# Variants of a nanobody designed against DmeR

The starting design was a 118-residue nanobody (VHH) modelled against a helical surface of the Ni(II)/Co(II)-sensing transcriptional repressor DmeR. Every structure and binding effect described here was predicted by computation, not measured.

Target sequence: MSHTTLQKKKLVARVSRLKGQMEAVERALEAERPCGEILQLLASVRGALTGLTGEVLDDHLREHVLNAVDDAARAEAVEEISEVLRTYIR

Starting design: EVQLVESGGGLVQPGGSLTLSCAASGFISSFADGAWYRQAPGKKRELVAGVYQFDYTDYMDSVKGRFTISRDNAKNSVYLQMNSLRAEDTAVYYCAAAFSDNFDERYWGQGTLVTVSS

This is the structural model for those sequences.
Amino acid sequence: MSHTTLQKKKLVARVSRLKGQMEAVERALEAERPCGEILQLLASVRGALTGLTGEVLDDHLREHVLNAVDDAARAEAVEEISEVLRTYIR
Amino acid sequence: EVQLVESGGGLVQPGGSLTLSCAASGFISSFADGAWYRQAPGKKRELVAGVYQFDYTDYMDSVKGRFTISRDNAKNSVYLQMNSLRAEDTAVYYCAAAFSDNFDERYWGQGTLVTVSS
Repeated sequence: MSHTTLQKKKLVARVSRLKGQMEAVERALEAERPCGEILQLLASVRGALTGLTGEVLDDHLREHVLNAVDDAARAEAVEEISEVLRTYIR
Repeated sequence: EVQLVESGGGLVQPGGSLTLSCAASGFISSFADGAWYRQAPGKKRELVAGVYQFDYTDYMDSVKGRFTISRDNAKNSVYLQMNSLRAEDTAVYYCAAAFSDNFDERYWGQGTLVTVSS
């Protein structure tokens, strides 16, 4: 059983928390709570999602850059990650 | 450095109660969110309960009405009151917490074992 399989179970747990946080946002909207409250809940969702994204990116780096089979594969993986980062940081 | 330490696990009979505690130390920013997860052998780690900003809570369906999550920001602690325990609640329970400066739930405790058995 690989590191990736165990990491996927932990990543799914992070997703479960995000789902609960989004349910809190939904309940607050349905209860017509103040916008400031909604925004603070959304800030928490954004932070949790950023954390999940960071974990996925870290896993990708370790699997395809650190543990690449050769230098050509490593260079390709770096290029892929660079492209993803440009999308996220725009 | 942030550390989370769970306590309160143990062996209990069906129908019994336990209170799990999770104490956080090393906080630089305000404690924002807390959660309890559990994992039984061979099973996925699953969210049991979460407490979020403004004390919104969320529970997995099978524990609603039996478990209550709470927090005490003055003590940097998250609690899980577990009542009417069943054999299916047997698992290692993990605490996770997030800070208001980034809301990333990256800090986890080592876990505390809860065994529900006659």

Residues are numbered sequentially along each chain, not by an antibody scheme. The binder's CDR2 laid Tyr52, Phe54 and Tyr56 across a target patch that included Gly20, Ala24, Glu37 and Leu41. Asp33 in CDR1 formed a salt bridge with target Arg17, while Phe103 in CDR3 and the framework residues Tyr37 and Leu47 added packing.

## F103L

Predicted affinity rose with F103L, and this variant became the current lead. The phenyl ring had rested against target Ala43, Ser44 and Gly47, whereas Leu103 hydrogen-bonded through its backbone to target Arg17. The smaller side chain may have let CDR3 settle closer to that arginine.

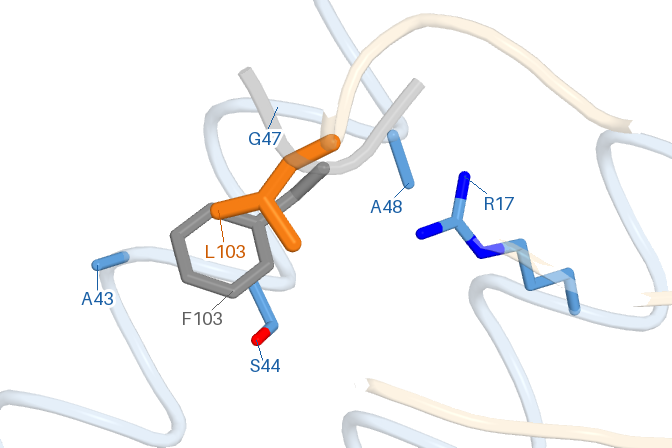
F103L beside target Arg17, Ala43, Ser44 and Gly47, with the old side chain gray, the new one orange and target residues blue. In every panel, a dashed line is a polar contact in that particular model; the text counts only contacts that most of the models share.

## Y56I and D104A

Together, Y56I and D104A sent computed binding sharply down. Binder Tyr56 had covered target Ala24, Arg27, Ala28 and Leu41 and hydrogen-bonded to Glu37, while binder Asp104 had touched target Arg14 and Thr50. The variant could not be placed reliably, so its new contacts were unknown.

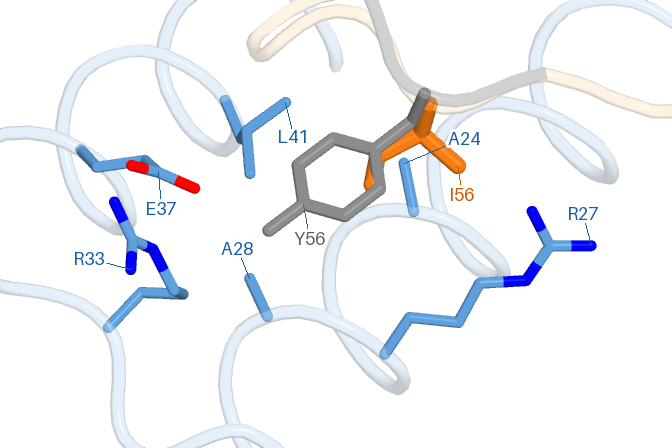
Y56I laid onto the earlier design's pose, near target Ala24, Arg27, Glu37 and Leu41.

## D104E and R106Y

The pair D104E and R106Y was predicted to boost binding, and both edits were carried forward. Glu104 kept the aspartate's backbone hydrogen bond to target Arg14 and its contact with Thr50. Binder Arg106 had hydrogen-bonded to the backbone of target Ala13 but held a positive charge near Arg17. Tyr106 lay against that arginine without the charge, plausibly relieving repulsion, although the paired edit and a shifted pose prevented firm attribution.

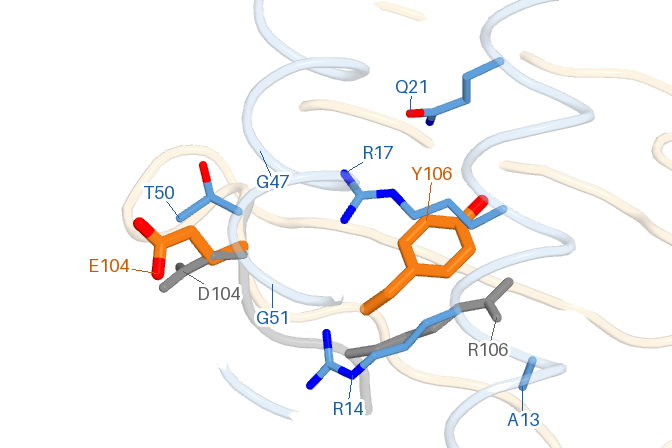
D104E and R106Y with target Ala13, Arg14, Arg17 and Thr50.

## E105D

E105D left predicted affinity essentially unchanged and was not kept. The shorter CDR3 side chain gave up a salt bridge with target Arg14, and the pose shifted. Either that bridge contributed little or rearranged contacts elsewhere made up for it.

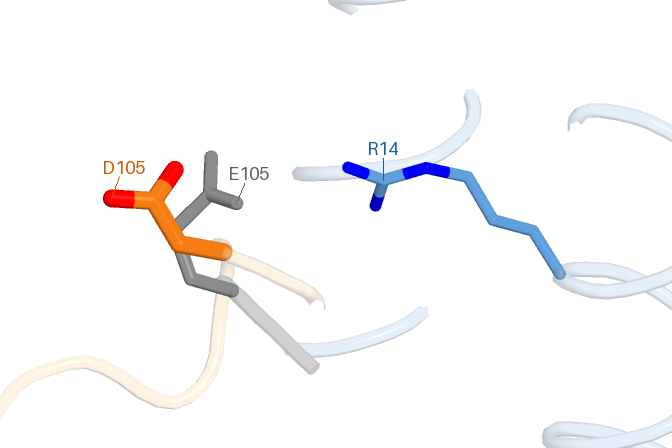
E105D next to target Arg14.

## D33Q and A98Q

With D33Q and A98Q, predicted affinity fell steeply. Neutral Gln33 retained a hydrogen bond to target Gln21 but lost the salt bridge to Arg17. In CDR3, Gln98 reached target Arg17, Gln21 and Ser44, where alanine had made almost no contact. The lost charge, crowding at position 98, or both may have outweighed the added hydrogen bonds.

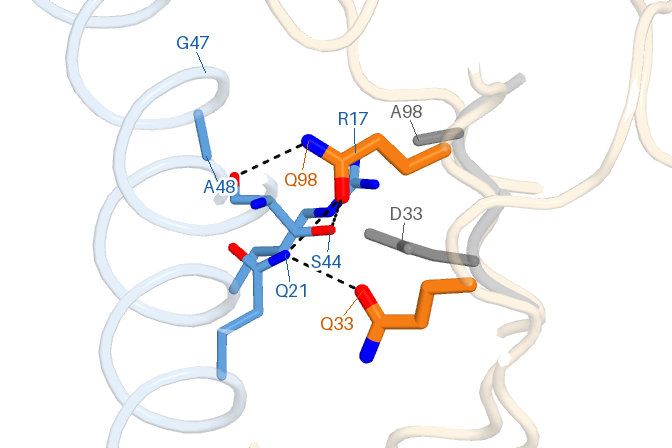
D33Q and A98Q among target Arg17, Gln21 and Ser44.

## Y106F

Computed binding went down with Y106F. The ring still lay against target Arg17 without its hydroxyl, while binder Asp33 lost a hydrogen bond to target Ser44. The contacts at position 106 did not themselves explain the preference for tyrosine.

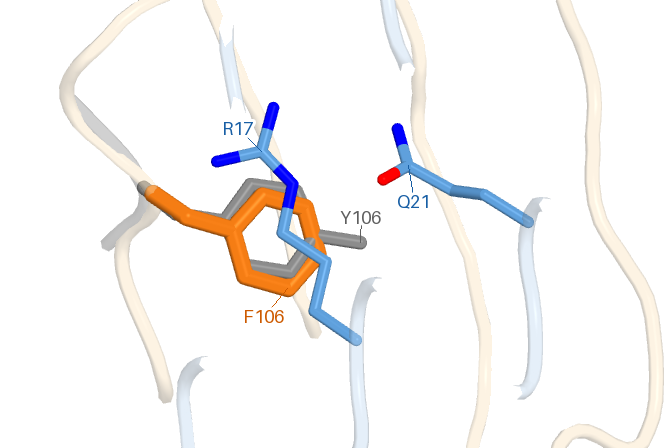
Y106F beside target Arg17 and Gln21.

## F31I and D58N

The variant carrying F31I and D58N had higher predicted affinity and became the current lead. Position 31 in CDR1 made no lasting target contact with either side chain. In CDR2, Asp58 had touched target Ala24 and formed a salt bridge with Arg27, whereas Asn58 only grazed target Gly20 and Glu23.

The pose shifted, bringing framework Tyr37 and Gln39 into hydrogen bonds with the target's Ala13 backbone and Lys9, respectively. This reseating may have more than repaid the lost bridge, but neither edit was tested alone.

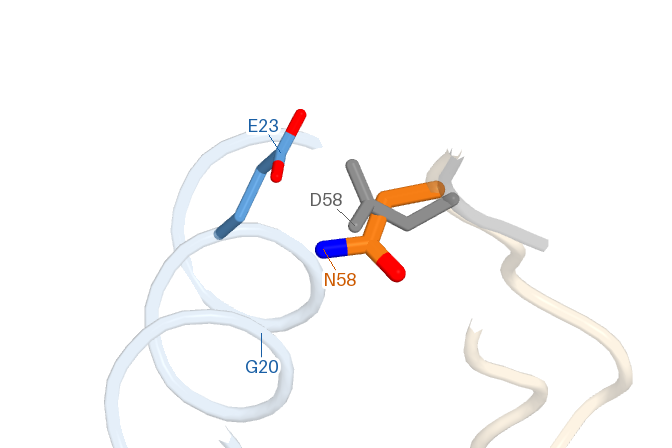
D58N near target Gly20 and Glu23, with the old binder laid onto the new pose.

## F54R and Y56I

Combining F54R with Y56I was predicted to diminish binding. Phe54 had spanned target Glu37, Gln40 and Leu41, but Arg54 reached only Glu37. Of the tyrosine's target partners, Ile56 retained only Leu41. Broad aromatic rings appeared to cover this partly nonpolar patch better than a flexible charged chain and a short branched one.

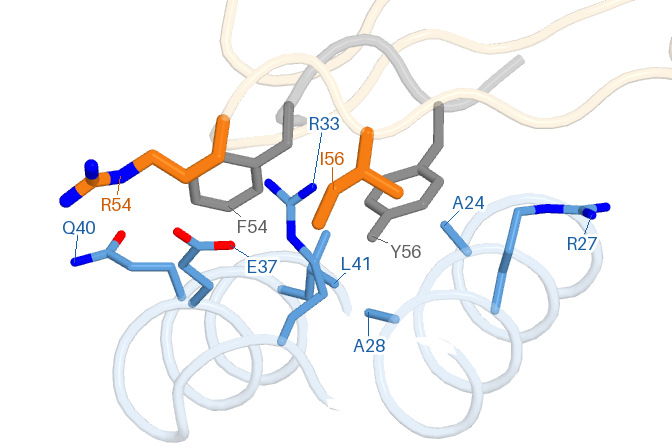
F54R and Y56I with target Ala24, Glu37, Gln40 and Leu41.

## D33E and Q53A

Predicted affinity was lower after D33E and Q53A. Glu33 preserved the salt bridge to target Arg17 and added a hydrogen bond to Gln21, but Ala53 could not replace the glutamine's hydrogen bond to target Ser44. Framework contacts with target Lys9 and Ala13 also disappeared, and either loss could have contributed.

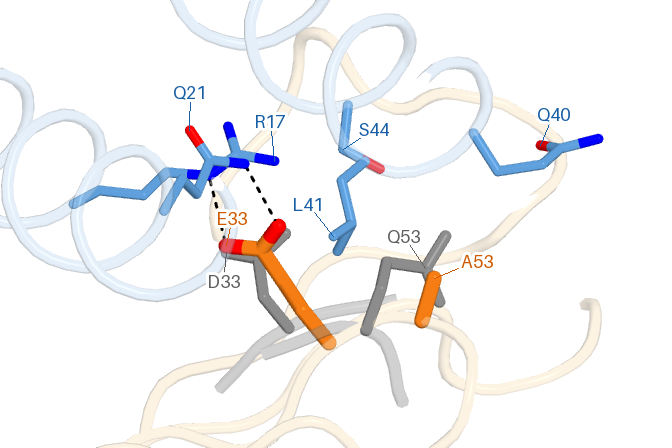
D33E and Q53A near target Arg17, Gln21, Leu41 and Ser44.

## E104A

Computed binding held about level with E104A, and the current lead kept its glutamate. Alanine gave up packing against target Gly47 and Thr50 yet maintained the backbone hydrogen bond to Arg14. The side chain therefore seemed dispensable, which suggested that Y56I was the likelier cause of the earlier drop with D104A.

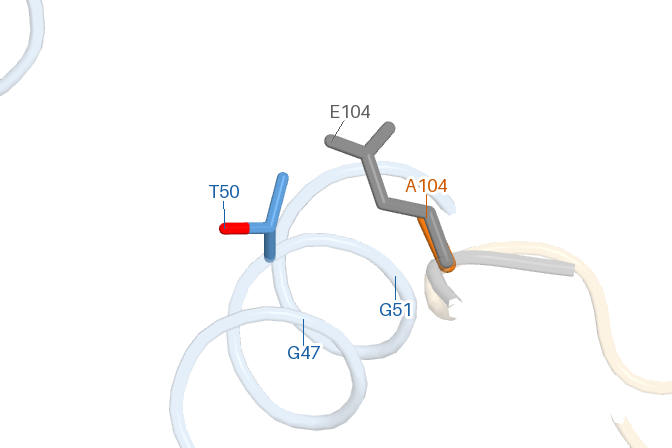
E104A beside target Gly47, Thr50 and Gly51.

## Y52N and Y106F

Y52N with Y106F gave far lower predicted affinity. Tyr52 had lain over target Gly20 and Gln21, where glycine leaves room for a ring, while Asn52 merely brushed target Leu41. Phe106 stayed against target Arg17 but lost Arg14. Since Y106F alone had cost less in an earlier lead, removing the ring at 52 probably added to the decline.

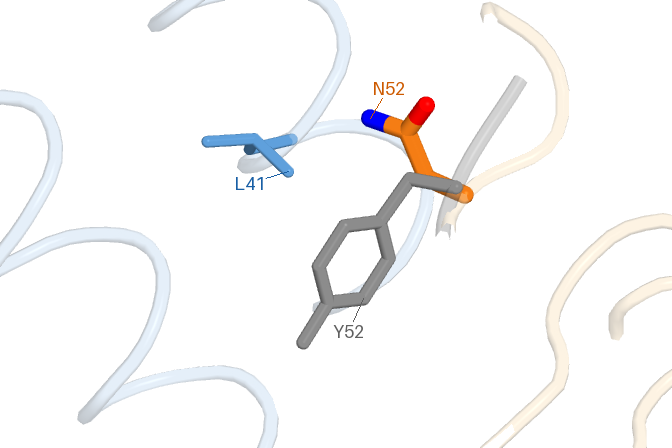
Y52N near target Leu41, with the old binder laid onto the new pose.

## A98F and Y106W

A98F and Y106W were predicted to diminish binding greatly. Phe98 pressed against target Arg17, which alanine had scarcely reached, and Trp106 kept the tyrosine's contacts with target Arg14 and Arg17. However, binder Leu103 and Gln39 lost their hydrogen bonds to target Arg17 and Lys9, respectively. The added bulk may have crowded the area around Arg17.

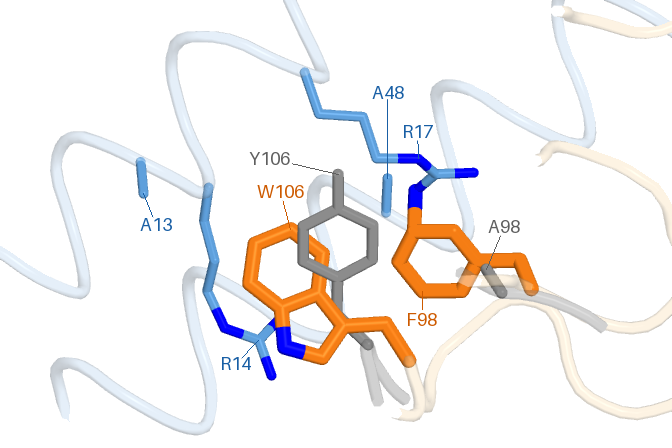
A98F and Y106W among target Ala13, Arg14, Arg17 and Ala48.

## A98Q and L103Y

When A98Q was paired with L103Y, predicted affinity fell. Gln98 gained hydrogen bonds to target Gln21 and the Ser44 backbone. Tyr103 occupied the patch once held by Phe103 and lost the backbone bond to target Arg17. This echoed the earlier preference for leucine, although the two edits' effects could not be separated.

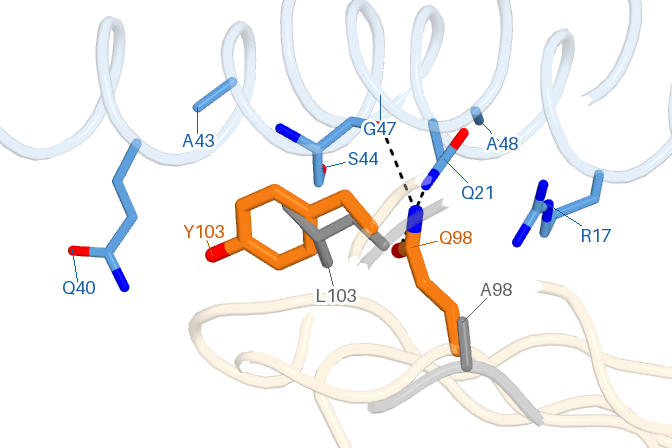
A98Q and L103Y with target Arg17, Gln21, Ala43, Ser44 and Gly47.

## N58Y

N58Y lowered predicted affinity. The tyrosine settled against target Gly20 and Glu23, which asparagine had only skimmed, but binder Gln39 lost its hydrogen bond to target Lys9. Closer local packing may have come at the expense of the framework's fit.

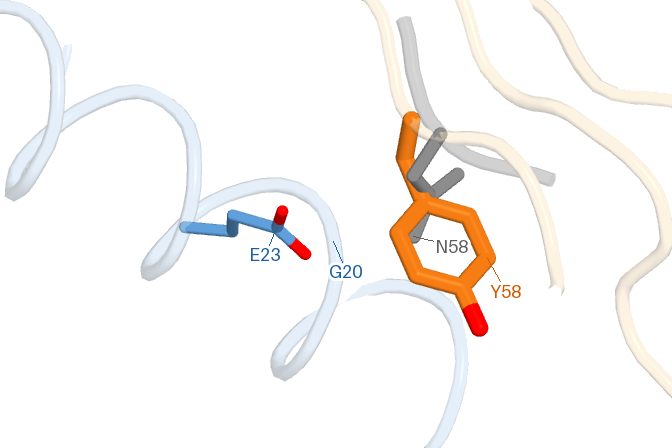
N58Y beside target Gly20 and Glu23.

## Y56S

With Y56S, computed binding went down. Serine still touched target Ala24 and formed a hydrogen bond to Arg27, but no longer reached Ala28, Leu41 or Glu37. This single edit supported the inference that tyrosine suited the site by combining a wide packing surface with a far-reaching hydroxyl.

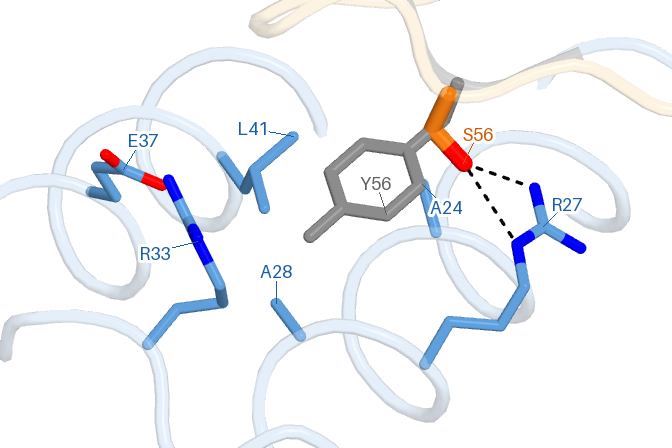
Y56S among target Ala24, Arg27, Ala28, Glu37 and Leu41.

## Q53L

Q53L made no appreciable difference to predicted affinity and was not carried forward. Leucine exchanged the glutamine's hydrogen bond to target Ser44 for packing against Gln40 and Leu41, apparently an even trade.

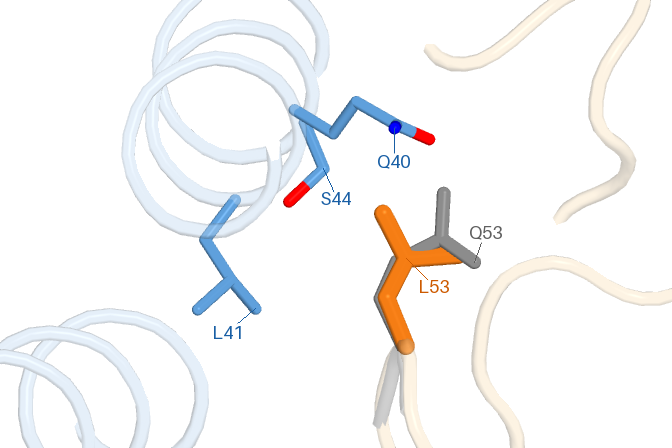
Q53L near target Gln40, Leu41 and Ser44.

## The final design and what DmeR wants from a binder

The best design overall carried F31I, D58N, F103L, D104E and R106Y. Its predicted affinity was far higher than that of the starting design, and its interface was modelled with confidence.

Final design: EVQLVESGGGLVQPGGSLTLSCAASGFISSIADGAWYRQAPGKKRELVAGVYQFDYTNYMDSVKGRFTISRDNAKNSVYLQMNSLRAEDTAVYYCAAAFSDNLEEYYWGQGTLVTVSS

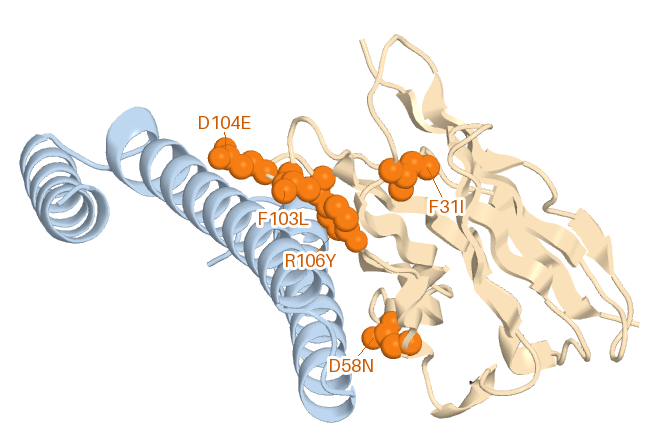
The whole final complex, with the target pale blue, the binder pale orange and side chains that differ from the start as orange spheres.

The predictions favored aromatic side chains at binder positions 52, 54 and 56, covering the target from Gly20 and Ala24 across to Glu37 and Leu41. Of these, only Tyr56 was tested by a single edit. Around target Arg17, they favored a binder with acidic Asp33, small Ala98, leucine rather than a ring at 103, and neutral Tyr106, though the evidence for 33 and 98 came from paired edits. Ile31 and Asn58 were favored as a pair, in a pose that set framework Tyr37 and Gln39 against target Ala13 and Lys9. Binder positions 53, 104 and 105 tolerated the single edits tried.

The predictions argued against removing the CDR2 rings or the Tyr106 hydroxyl, and against a bulky tyrosine at 58. Less directly, they disfavored positive charge or extra bulk beside target Arg17. New local contacts did not reliably raise predicted affinity, particularly when they came with the loss of existing hydrogen bonds to target Arg17 or Lys9.